Biochemist: How does an antibody grip a greasy patch bordered by charged side chains, which need new partners when they lose their water? That is the problem at this site on the CPS-53 (KpLE1) prophage protein of Enterobacteriaceae.

The target sequence is: MEQYVFSPSENMFYPLSLRPVYEAAGRWPEDGIVVDYVVYKVFAADAAPAGMKRGVGAEKMPVWVPVSEEGTET

The starting antibody Fv is: VH: QVQLVQSGAEVKKPGASVKVSCKASGYSFTEGSYNWVRQAPRQGLEWMGMIYIKLGVIRYAQKFKDRVTMTRDTSTSTVYMELSSLRSEDTAVYYCARRISSTSDELKEYWGQGTLVTVSS VL: DIVMTQTPLSLSVTPGQPASISCRSSESVQDSNGINYLYWYLHKPGQPPQLLIYLASNRASGVPDRFSGSGSGTDFTLKISRVEAEDVGVYYCMQDLNSLGTFGGGTKVEIK

Modelled complex:
């Protein structure tokens, strides 16, 4: 099965099998953490819960955070 | 070795609740996900819900969402499934199952021995 | 809920012969990356269920290579190339797209 790396700084998942492709392009995340498949499944593959988006929480792991309608800048 | 040991058989009256425990050993307790599956007599397997302890994620089957609660106790490495407002139809063997894949490209799945819950008047 | 429909409901197989079990889902169980969240289990009386195949086609550790899974989207198949006496039991497909699981109704396999 595919394994995934989570980049806390980018808030993104990368398939480990594509590491050579990303490295050749200079785009493999330096801060990537290999995560259990359930982490990728819940926070990337599954639909987000209503009113939520993925953020980065404690221990630099994904968490759900509320989508803010008031979070706009100038 | 990863092992899941469940609590013993229970006999309950309709309207009561039951709390089944599933004690994990042989691997870090918070790794992977825990699922609850039941089988009533002469019936198929039925998924009840899932808990991913490390990140606090819980999902319940729609059929059970108003009656089931899944919790954990990290100090005893135990997950729990509590089913309330019991009916005779809830008579079943209840299983916990654990999925782990954090250190390999394989999915590994481990099952508890099952807990018979009998609901009768 | 995604409904999983298995056919046939039962099989009676001569030892050494192949068997094939179909599983169809009411909605696709494939995610946007092409992953099929489809699993096959064998449940023998007196034992917990045993995972045979995960993500449609991957054999679980310790499962003999006579078991294979295939399919995509809504249509999936478990094949046993040569049925043995130890393969008797009830086979279930299961999906967990969006972390909301459902099992098929089961297929009983017997030796005749």
């Amino acid at each position: 099965m595919e394994q995934y790396v989570f980049s806390p700084s980018e808030n993104m998942f990368y398939p480990l099998s594509l590491r050579p492709v990303y490295e050749a392009a200079g785009r493999w995340p330096e801060d990537g953490i290999v995560v259990d498949y359930v982490v990728y499944k819940v926070f990337a593959a599954d639909a987000a819960p209503a009113g939520m988006k993925r953020g980065v929480g404690a221990e630099k792991m994904p968490v759900w955070v509320p989508v803010s309608e008031e979070g706009t800048e100038t | 070795q990863v092992q899941l040991v469940q609590s013993g058989a229970e006999v309950k009256k309709p309207g009561a609740s039951v709390k089944v425990s599933c004690k994990a050993s042989g691997y870090s307790f918070t790794e992977g996900s825990y699922n609850w599956v039941r089988q009533a007599p002469r019936q198929g397997l039925e998924w009840m819900g899932m808990i991913y302890i490390k990140l606090g994620v819980i999902r319940y089957a729609q059929k059970f969402k108003d009656r089931v609660t899944m919790t954990r106790d990290t100090s005893t490495s135990t997950v729990y499934m509590e089913l309330s407002s019991l009916r005779s139809e809830d008579t079943a063997v209840y299983y916990c199952a654990r999925r782990i894949s954090s250190t390999s490209d394989e999915l590994k799945e481990y099952w508890g021995q099952g807990t018979l819950v009998t609901v009768s008047s | 809920d995604i409904v999983m429909t298995q056919t046939p409901l039962s099989l009676s197989v001569t030892p050494g012969q192949p068997a094939s079990i179909s599983c169809r889902s009411s909605e696709s169980v494939q995610d946007s990356n092409g992953i099929n969240y489809l699993y096959w289990y064998l449940h023998k009386p007196g034992q917990p269920p045993q995972l045979l195949i995960y993500l449609a086609s991957n054999r679980a550790s310790g499962v003999p290579d006579r078991f294979s899974g295939s399919g995509s989207g809504t249509d999936f198949t478990l094949k046993i190339s040569r049925v043995e006496a130890e393969d008797v039991g009830v086979y279930y497909c299961m999906q967990d797209l969006n972390s909301l699981g459902t099992f098929g109704g089961g297929t009983k396999v017997e030796i005749k």

Structural biologist: The structures and binding effects here are model predictions, so experiments might show something different. Numbering is sequential along each chain, with HC and LC marking the antibody's heavy and light chains.

At the start, HC Tyr52, Leu55 and Val57 cover the patch around target Val38, Val39, Val42 and Phe43. CDR-H3 meets target Asp36 and the target's N-terminus, while CDR-L3 hydrogen-bonds to target Lys41, Asp46 and Ala47.

Biochemist: The first mutant is HC Ser102Met, in CDR-H3, where the serine rests against target Asp36. What happens?

Structural biologist: Predicted affinity rises sharply, and the change is kept. Methionine still lies against target Asp36 and adds a hydrogen bond to it from its backbone. A close approach between the negative charges of HC Glu31 and that aspartate also disappears. The longer nonpolar side chain may settle the loop in a better position.

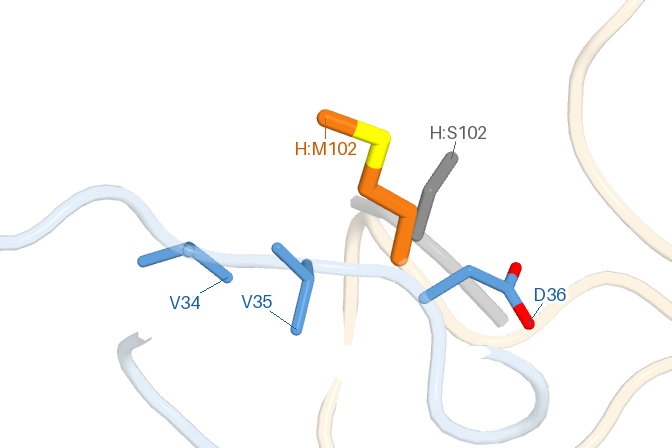
HC Ser102Met, with the old side chain gray, the new one orange, and target Val34, Val35 and Asp36 blue. Only one of the repeated predictions is pictured each time, with dashes for its possible hydrogen bonds; some don't hold up in repeat predictions, and the text doesn't count them.

Biochemist: HC Glu31, in CDR-H1, now only grazes target Asp36. What about HC Glu31Asp?

Structural biologist: The modelled interface deteriorates. The backbone of HC Gly32 gains a hydrogen bond to target Asp36, and LC Tyr37 gains contact with target Tyr37, but HC Ser101 and Met102 lose their backbone bonds to the aspartate. That seems a poor exchange.

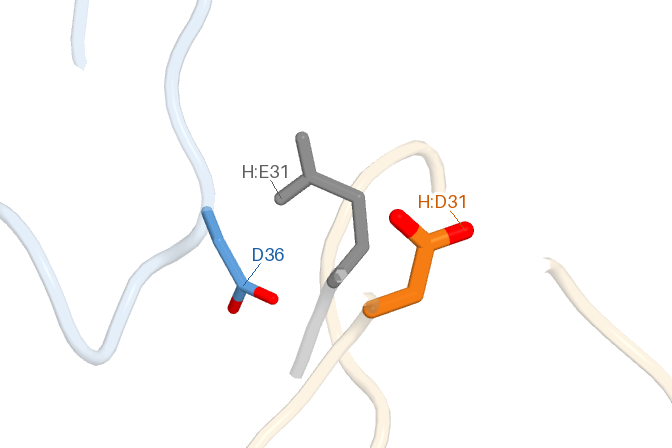
HC Glu31Asp beside target Asp36.

Biochemist: And reversing that glutamate's charge, with HC Glu31Lys?

Structural biologist: That is predicted to be strongly deleterious. Lysine hardly reaches target Asp36 and forms no salt bridge with it. HC Ser101 and Met102 lose their hydrogen bonds to that aspartate, which probably outweighs gains elsewhere, including a salt bridge between LC Asp96 and target Lys41. The glutamate stays.

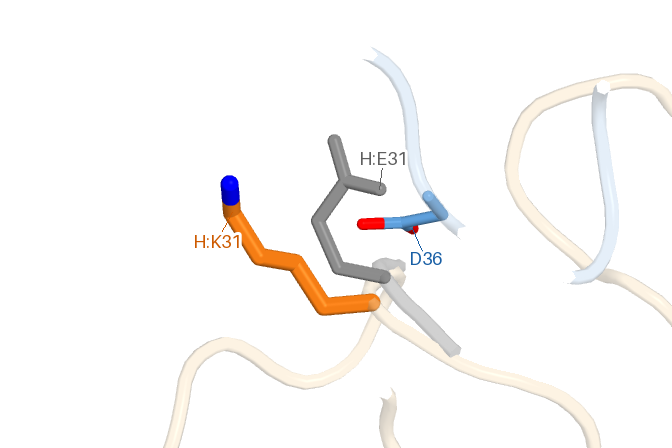
HC Glu31Lys beside target Asp36.

Biochemist: HC Met102Arg puts a positive charge where methionine touches target Asp36 and bonds to it through the backbone. How does it fare?

Structural biologist: Predicted affinity falls steeply. The antibody cannot be placed reliably, so there are no new contacts to interpret. A neighbouring acid is apparently not enough to make arginine fit.

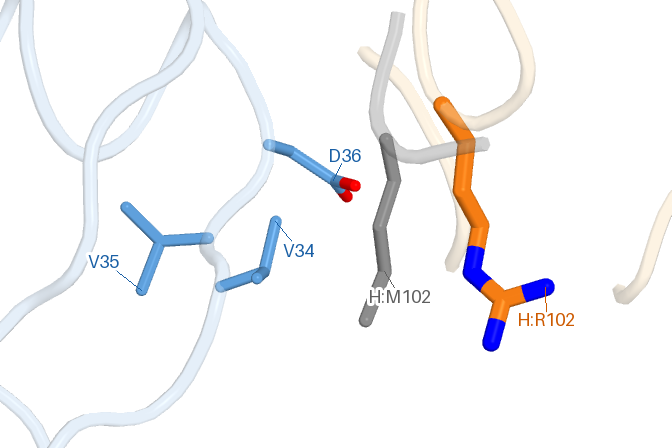
HC Met102Arg with target Val34, Val35 and Asp36.

Biochemist: In CDR-L1, LC Ile35 brushes target Tyr37. What does LC Ile35Val do?

Structural biologist: The predicted effect is positive, and it joins HC Met102 in the best design so far. Valine is one carbon smaller and makes the same glancing contact, so the contacts do not explain the gain.

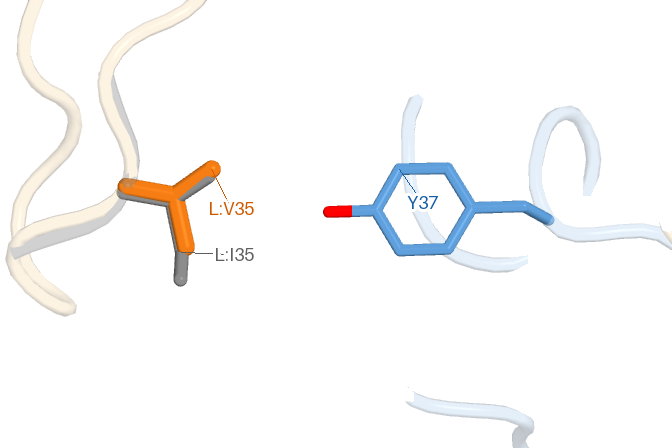
LC Ile35Val next to target Tyr37.

Biochemist: Next is HC Met50Leu, in CDR-H2, where methionine lightly touches target Val42.

Structural biologist: The modelled interface deteriorates badly. Leucine has no lasting contact with the target, and the antibody shifts. HC Tyr52 leaves target Val39, HC Leu55 trades target Met61 for Val42, and HC Ser101 loses its backbone bond to target Asp36. A branched side chain may support these loops less well than flexible methionine.

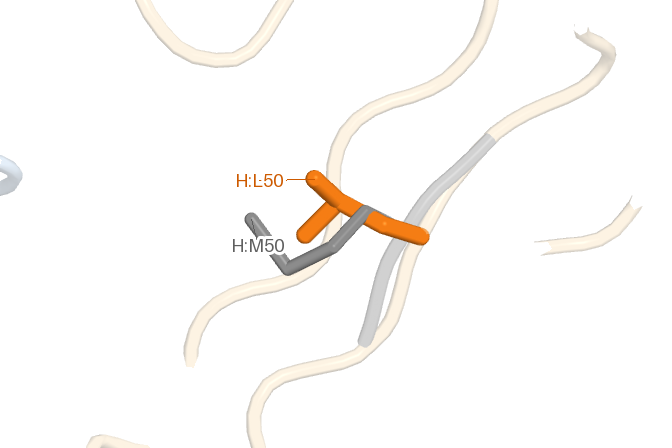
HC Met50Leu, with the old binder laid onto the new pose and no target residue near enough to draw.

Biochemist: LC Leu97, in CDR-L3, just reaches target Lys41. How about LC Leu97Lys?

Structural biologist: Predicted affinity falls. The new lysine skims target Lys41 and Asp46 without forming a salt bridge. It may bring the cost of a charge near another lysine with little compensation from the acid.

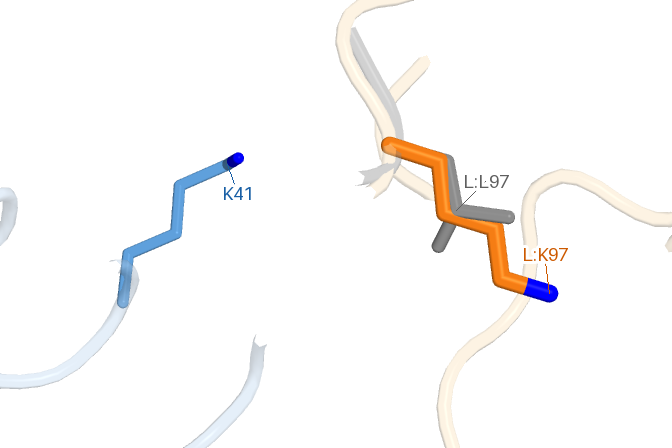
LC Leu97Lys near target Lys41.

Biochemist: HC Val57, in CDR-H2, sits against target Val42 and Phe43. What follows from HC Val57Thr?

Structural biologist: The predicted effect is strongly negative, and no dependable binding arrangement emerges. Threonine has nearly valine's shape but replaces a methyl with a hydroxyl. The likely trouble is burying that polar group against side chains that offer it no good hydrogen-bond partner.

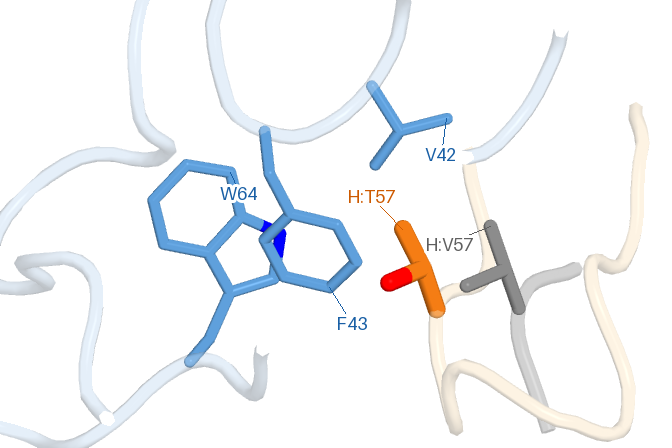
HC Val57Thr with target Val42, Phe43 and Trp64.

Biochemist: What about LC Leu55Val, in CDR-L2, where leucine leans on target Met1?

Structural biologist: Predicted affinity falls a long way. Valine keeps no consistent contact with the target. It is hydrophobic too, but probably too short to reach the methionine.

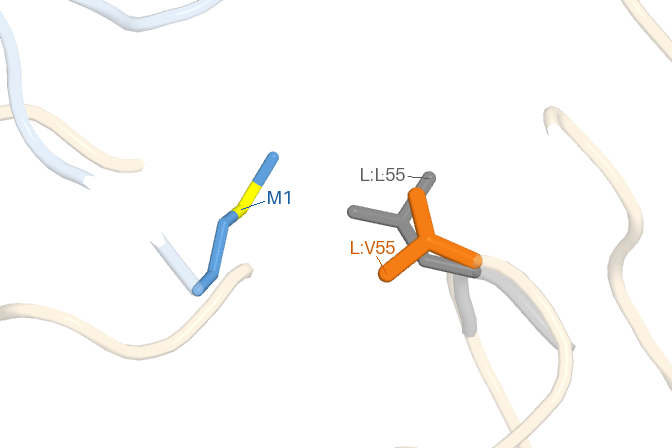
LC Leu55Val and target Met1.

Biochemist: Back in CDR-H3, the backbone of HC Ser104 hydrogen-bonds to target Gln3. How does HC Ser104Thr compare?

Structural biologist: It is predicted to be highly deleterious. Threonine loses hold of the target, and the backbone bonds from HC Ser101 and Met102 to target Asp36 go too. Target Lys41 gains a salt bridge with LC Asp96 but loses its bond to LC Ser99. Branching close to the backbone may alter the loop's shape, so even a backbone contact can depend on the side chain.

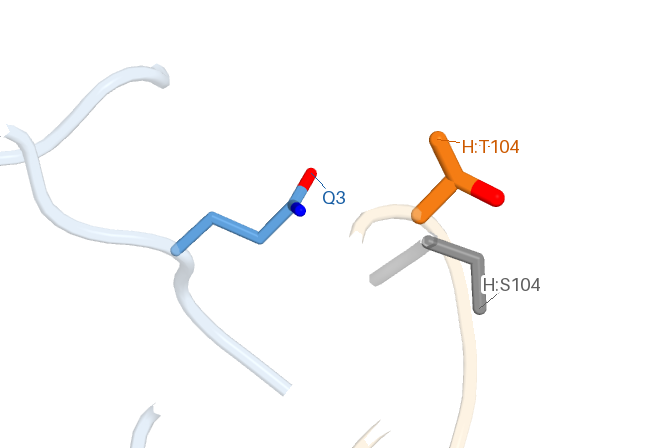
HC Ser104Thr and target Gln3.

Biochemist: Its neighbour, HC Thr103, has only marginal contact with target Gln3. What does HC Thr103Phe give?

Structural biologist: The modelled interface improves, making this mutant the best design so far. Phenylalanine lies against target Val34. The ring plausibly covers nonpolar surface that threonine cannot reach.

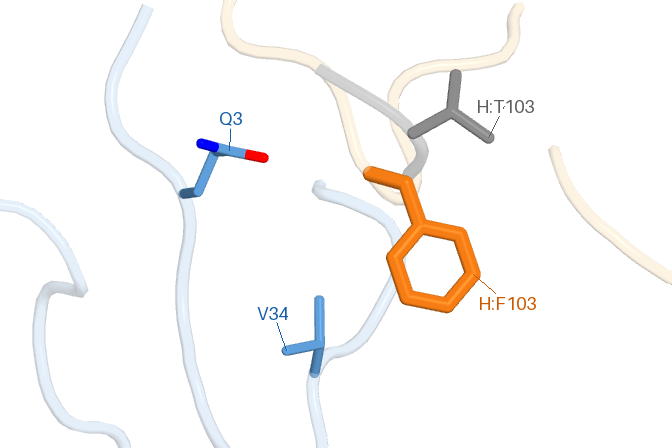
HC Thr103Phe with target Gln3 and Val34.

Biochemist: In the same loop, HC Ser101 bonds to target Asp36 through both backbone and hydroxyl, and also to the backbone of target Tyr37. And HC Ser101Ile?

Structural biologist: Predicted affinity falls sharply, leaving no trustworthy structure of the complex. Isoleucine lacks the hydroxyl and adds bulk, so it probably both removes hydrogen bonds and crowds a polar spot.

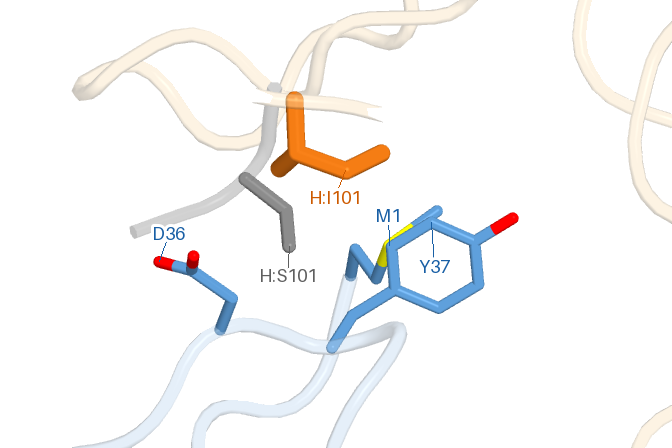
HC Ser101Ile with target Met1, Asp36 and Tyr37.

Biochemist: LC Asp96, in CDR-L3, uses its backbone to bond to target Lys41. What happens with LC Asp96Ala?

Structural biologist: The predicted effect is large and negative, and the antibody's placement becomes uncertain. Alanine could make the same backbone bond, so that contact alone does not explain it. The carboxylate may attract the lysine or help organise the loop.

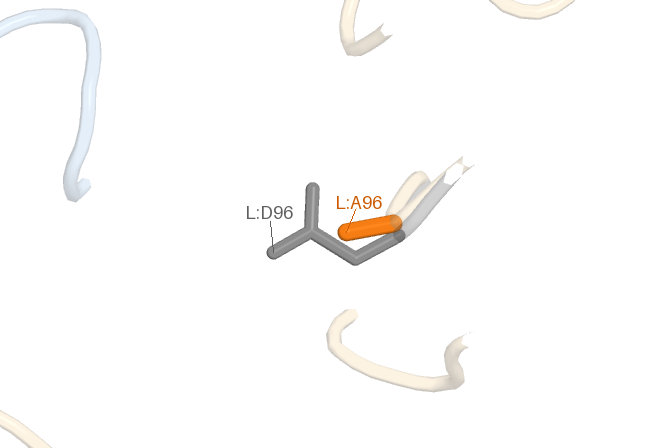
LC Asp96Ala, with the old binder overlaid on the new pose and no target residue close enough to show.

Biochemist: Nearby, LC Ser99 hydrogen-bonds to target Lys41 and Asp46, and its backbone also bonds to that aspartate. What of LC Ser99Lys?

Structural biologist: This change is predicted to be severely deleterious, with no convincing fit to the target. A small hydroxyl can both donate and accept hydrogen bonds, which suits a place between opposite charges. Lysine is probably too long, and target Lys41 may repel it.

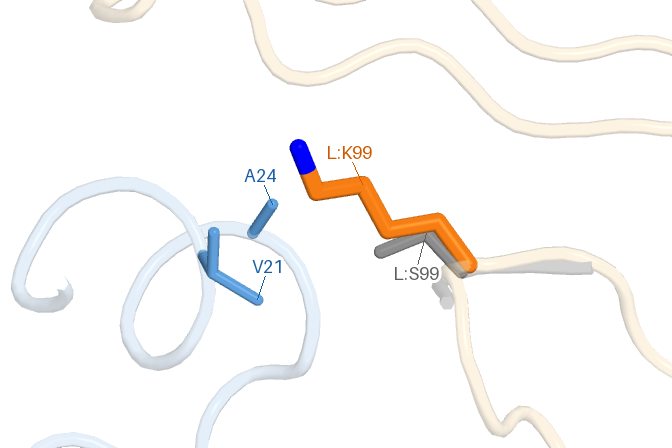
LC Ser99Lys, with the old binder laid onto the new pose and target Val21 and Ala24 drawn.

Biochemist: HC Ile100, in CDR-H3, makes faint contact with target Asp36. How does HC Ile100Arg turn out?

Structural biologist: The modelled interface deteriorates greatly. Arginine still only grazes the aspartate, and contacts rearrange around it. HC Met102 stops resting on target Asp36, and target Tyr37 switches its hydrogen bond from LC Tyr37 to LC Tyr39. New packing by HC Ser33 and Leu107 apparently cannot make up for the disturbance.

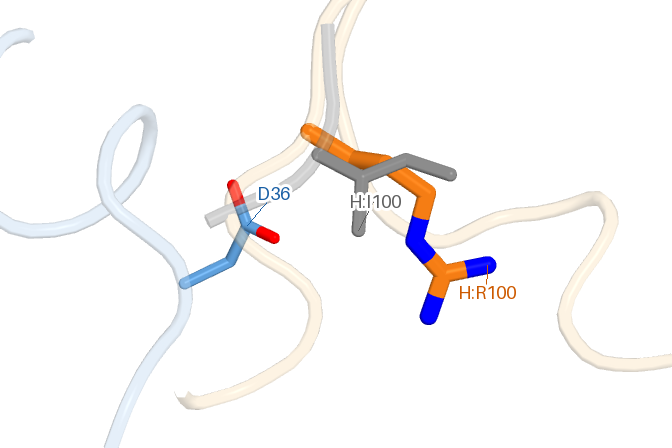
HC Ile100Arg beside target Asp36.

Biochemist: And LC Ser99Arg, at the serine that links target Lys41 and Asp46?

Structural biologist: Predicted affinity falls heavily, and the binding geometry is unresolved. As with lysine, a long positive side chain seems unable to replace the compact hydroxyl.

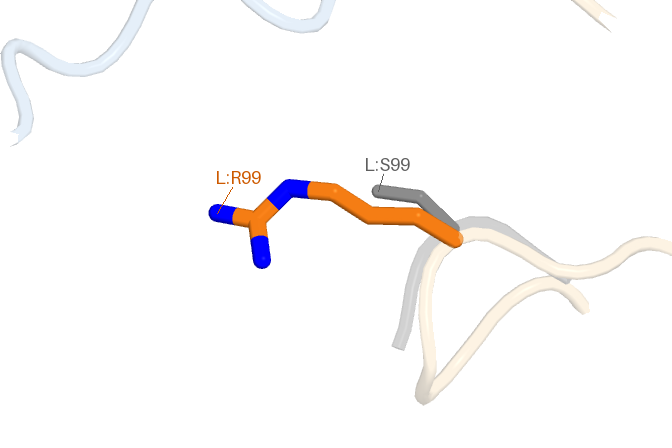
LC Ser99Arg, with the old binder superimposed on the new pose and no target residue within drawing range.

Biochemist: Which design is best overall?

Structural biologist: The one carrying HC Ser102Met, HC Thr103Phe and LC Ile35Val. Its predicted affinity is far above that of the starting design, and its interface is modelled with confidence.

Its sequence is: VH: QVQLVQSGAEVKKPGASVKVSCKASGYSFTEGSYNWVRQAPRQGLEWMGMIYIKLGVIRYAQKFKDRVTMTRDTSTSTVYMELSSLRSEDTAVYYCARRISMFSDELKEYWGQGTLVTVSS VL: DIVMTQTPLSLSVTPGQPASISCRSSESVQDSNGVNYLYWYLHKPGQPPQLLIYLASNRASGVPDRFSGSGSGTDFTLKISRVEAEDVGVYYCMQDLNSLGTFGGGTKVEIK

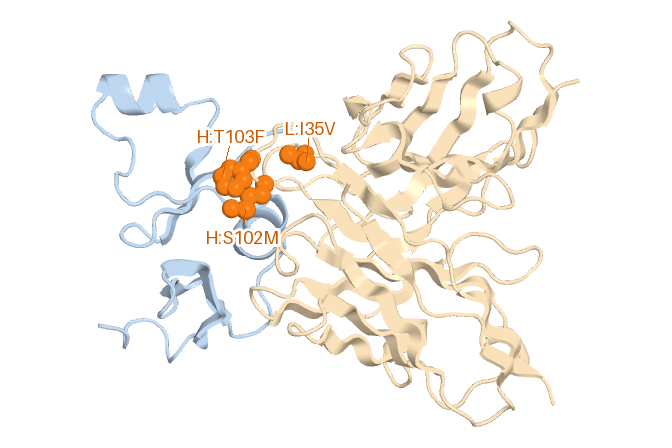
The final complex, with the target pale blue, the binder pale orange and the side chains that differ from the start as orange spheres.

Biochemist: So what does this target want from a binder?

Structural biologist: The predictions favor hydrophobic cover for the helix, with HC Tyr52, Leu55 and Val57 over target Val38, Val39, Val42 and Phe43. They also favor enough nonpolar reach at the edges, with LC Leu55 on target Met1 and HC Phe103 on target Val34.

At the target's charged residues, they favor well-placed hydrogen bonds. Target Asp36 is held by the small, polar HC Ser101 and the backbone of HC Met102, while target Lys41 and Asp46 are met by LC Asp96, Asn98 and Ser99. In supporting positions, the preferred residues are HC Glu31, Met50 and Ser104, and LC Val35.

They argue against adding a hydroxyl at HC position 57, shortening LC Leu55, or making even conservative changes that loosen the hold of CDR-H3 on target Asp36. They also give no support to simply matching the target's acids with positive charges: every lysine or arginine introduced near target Asp36 or Asp46 lowers predicted affinity.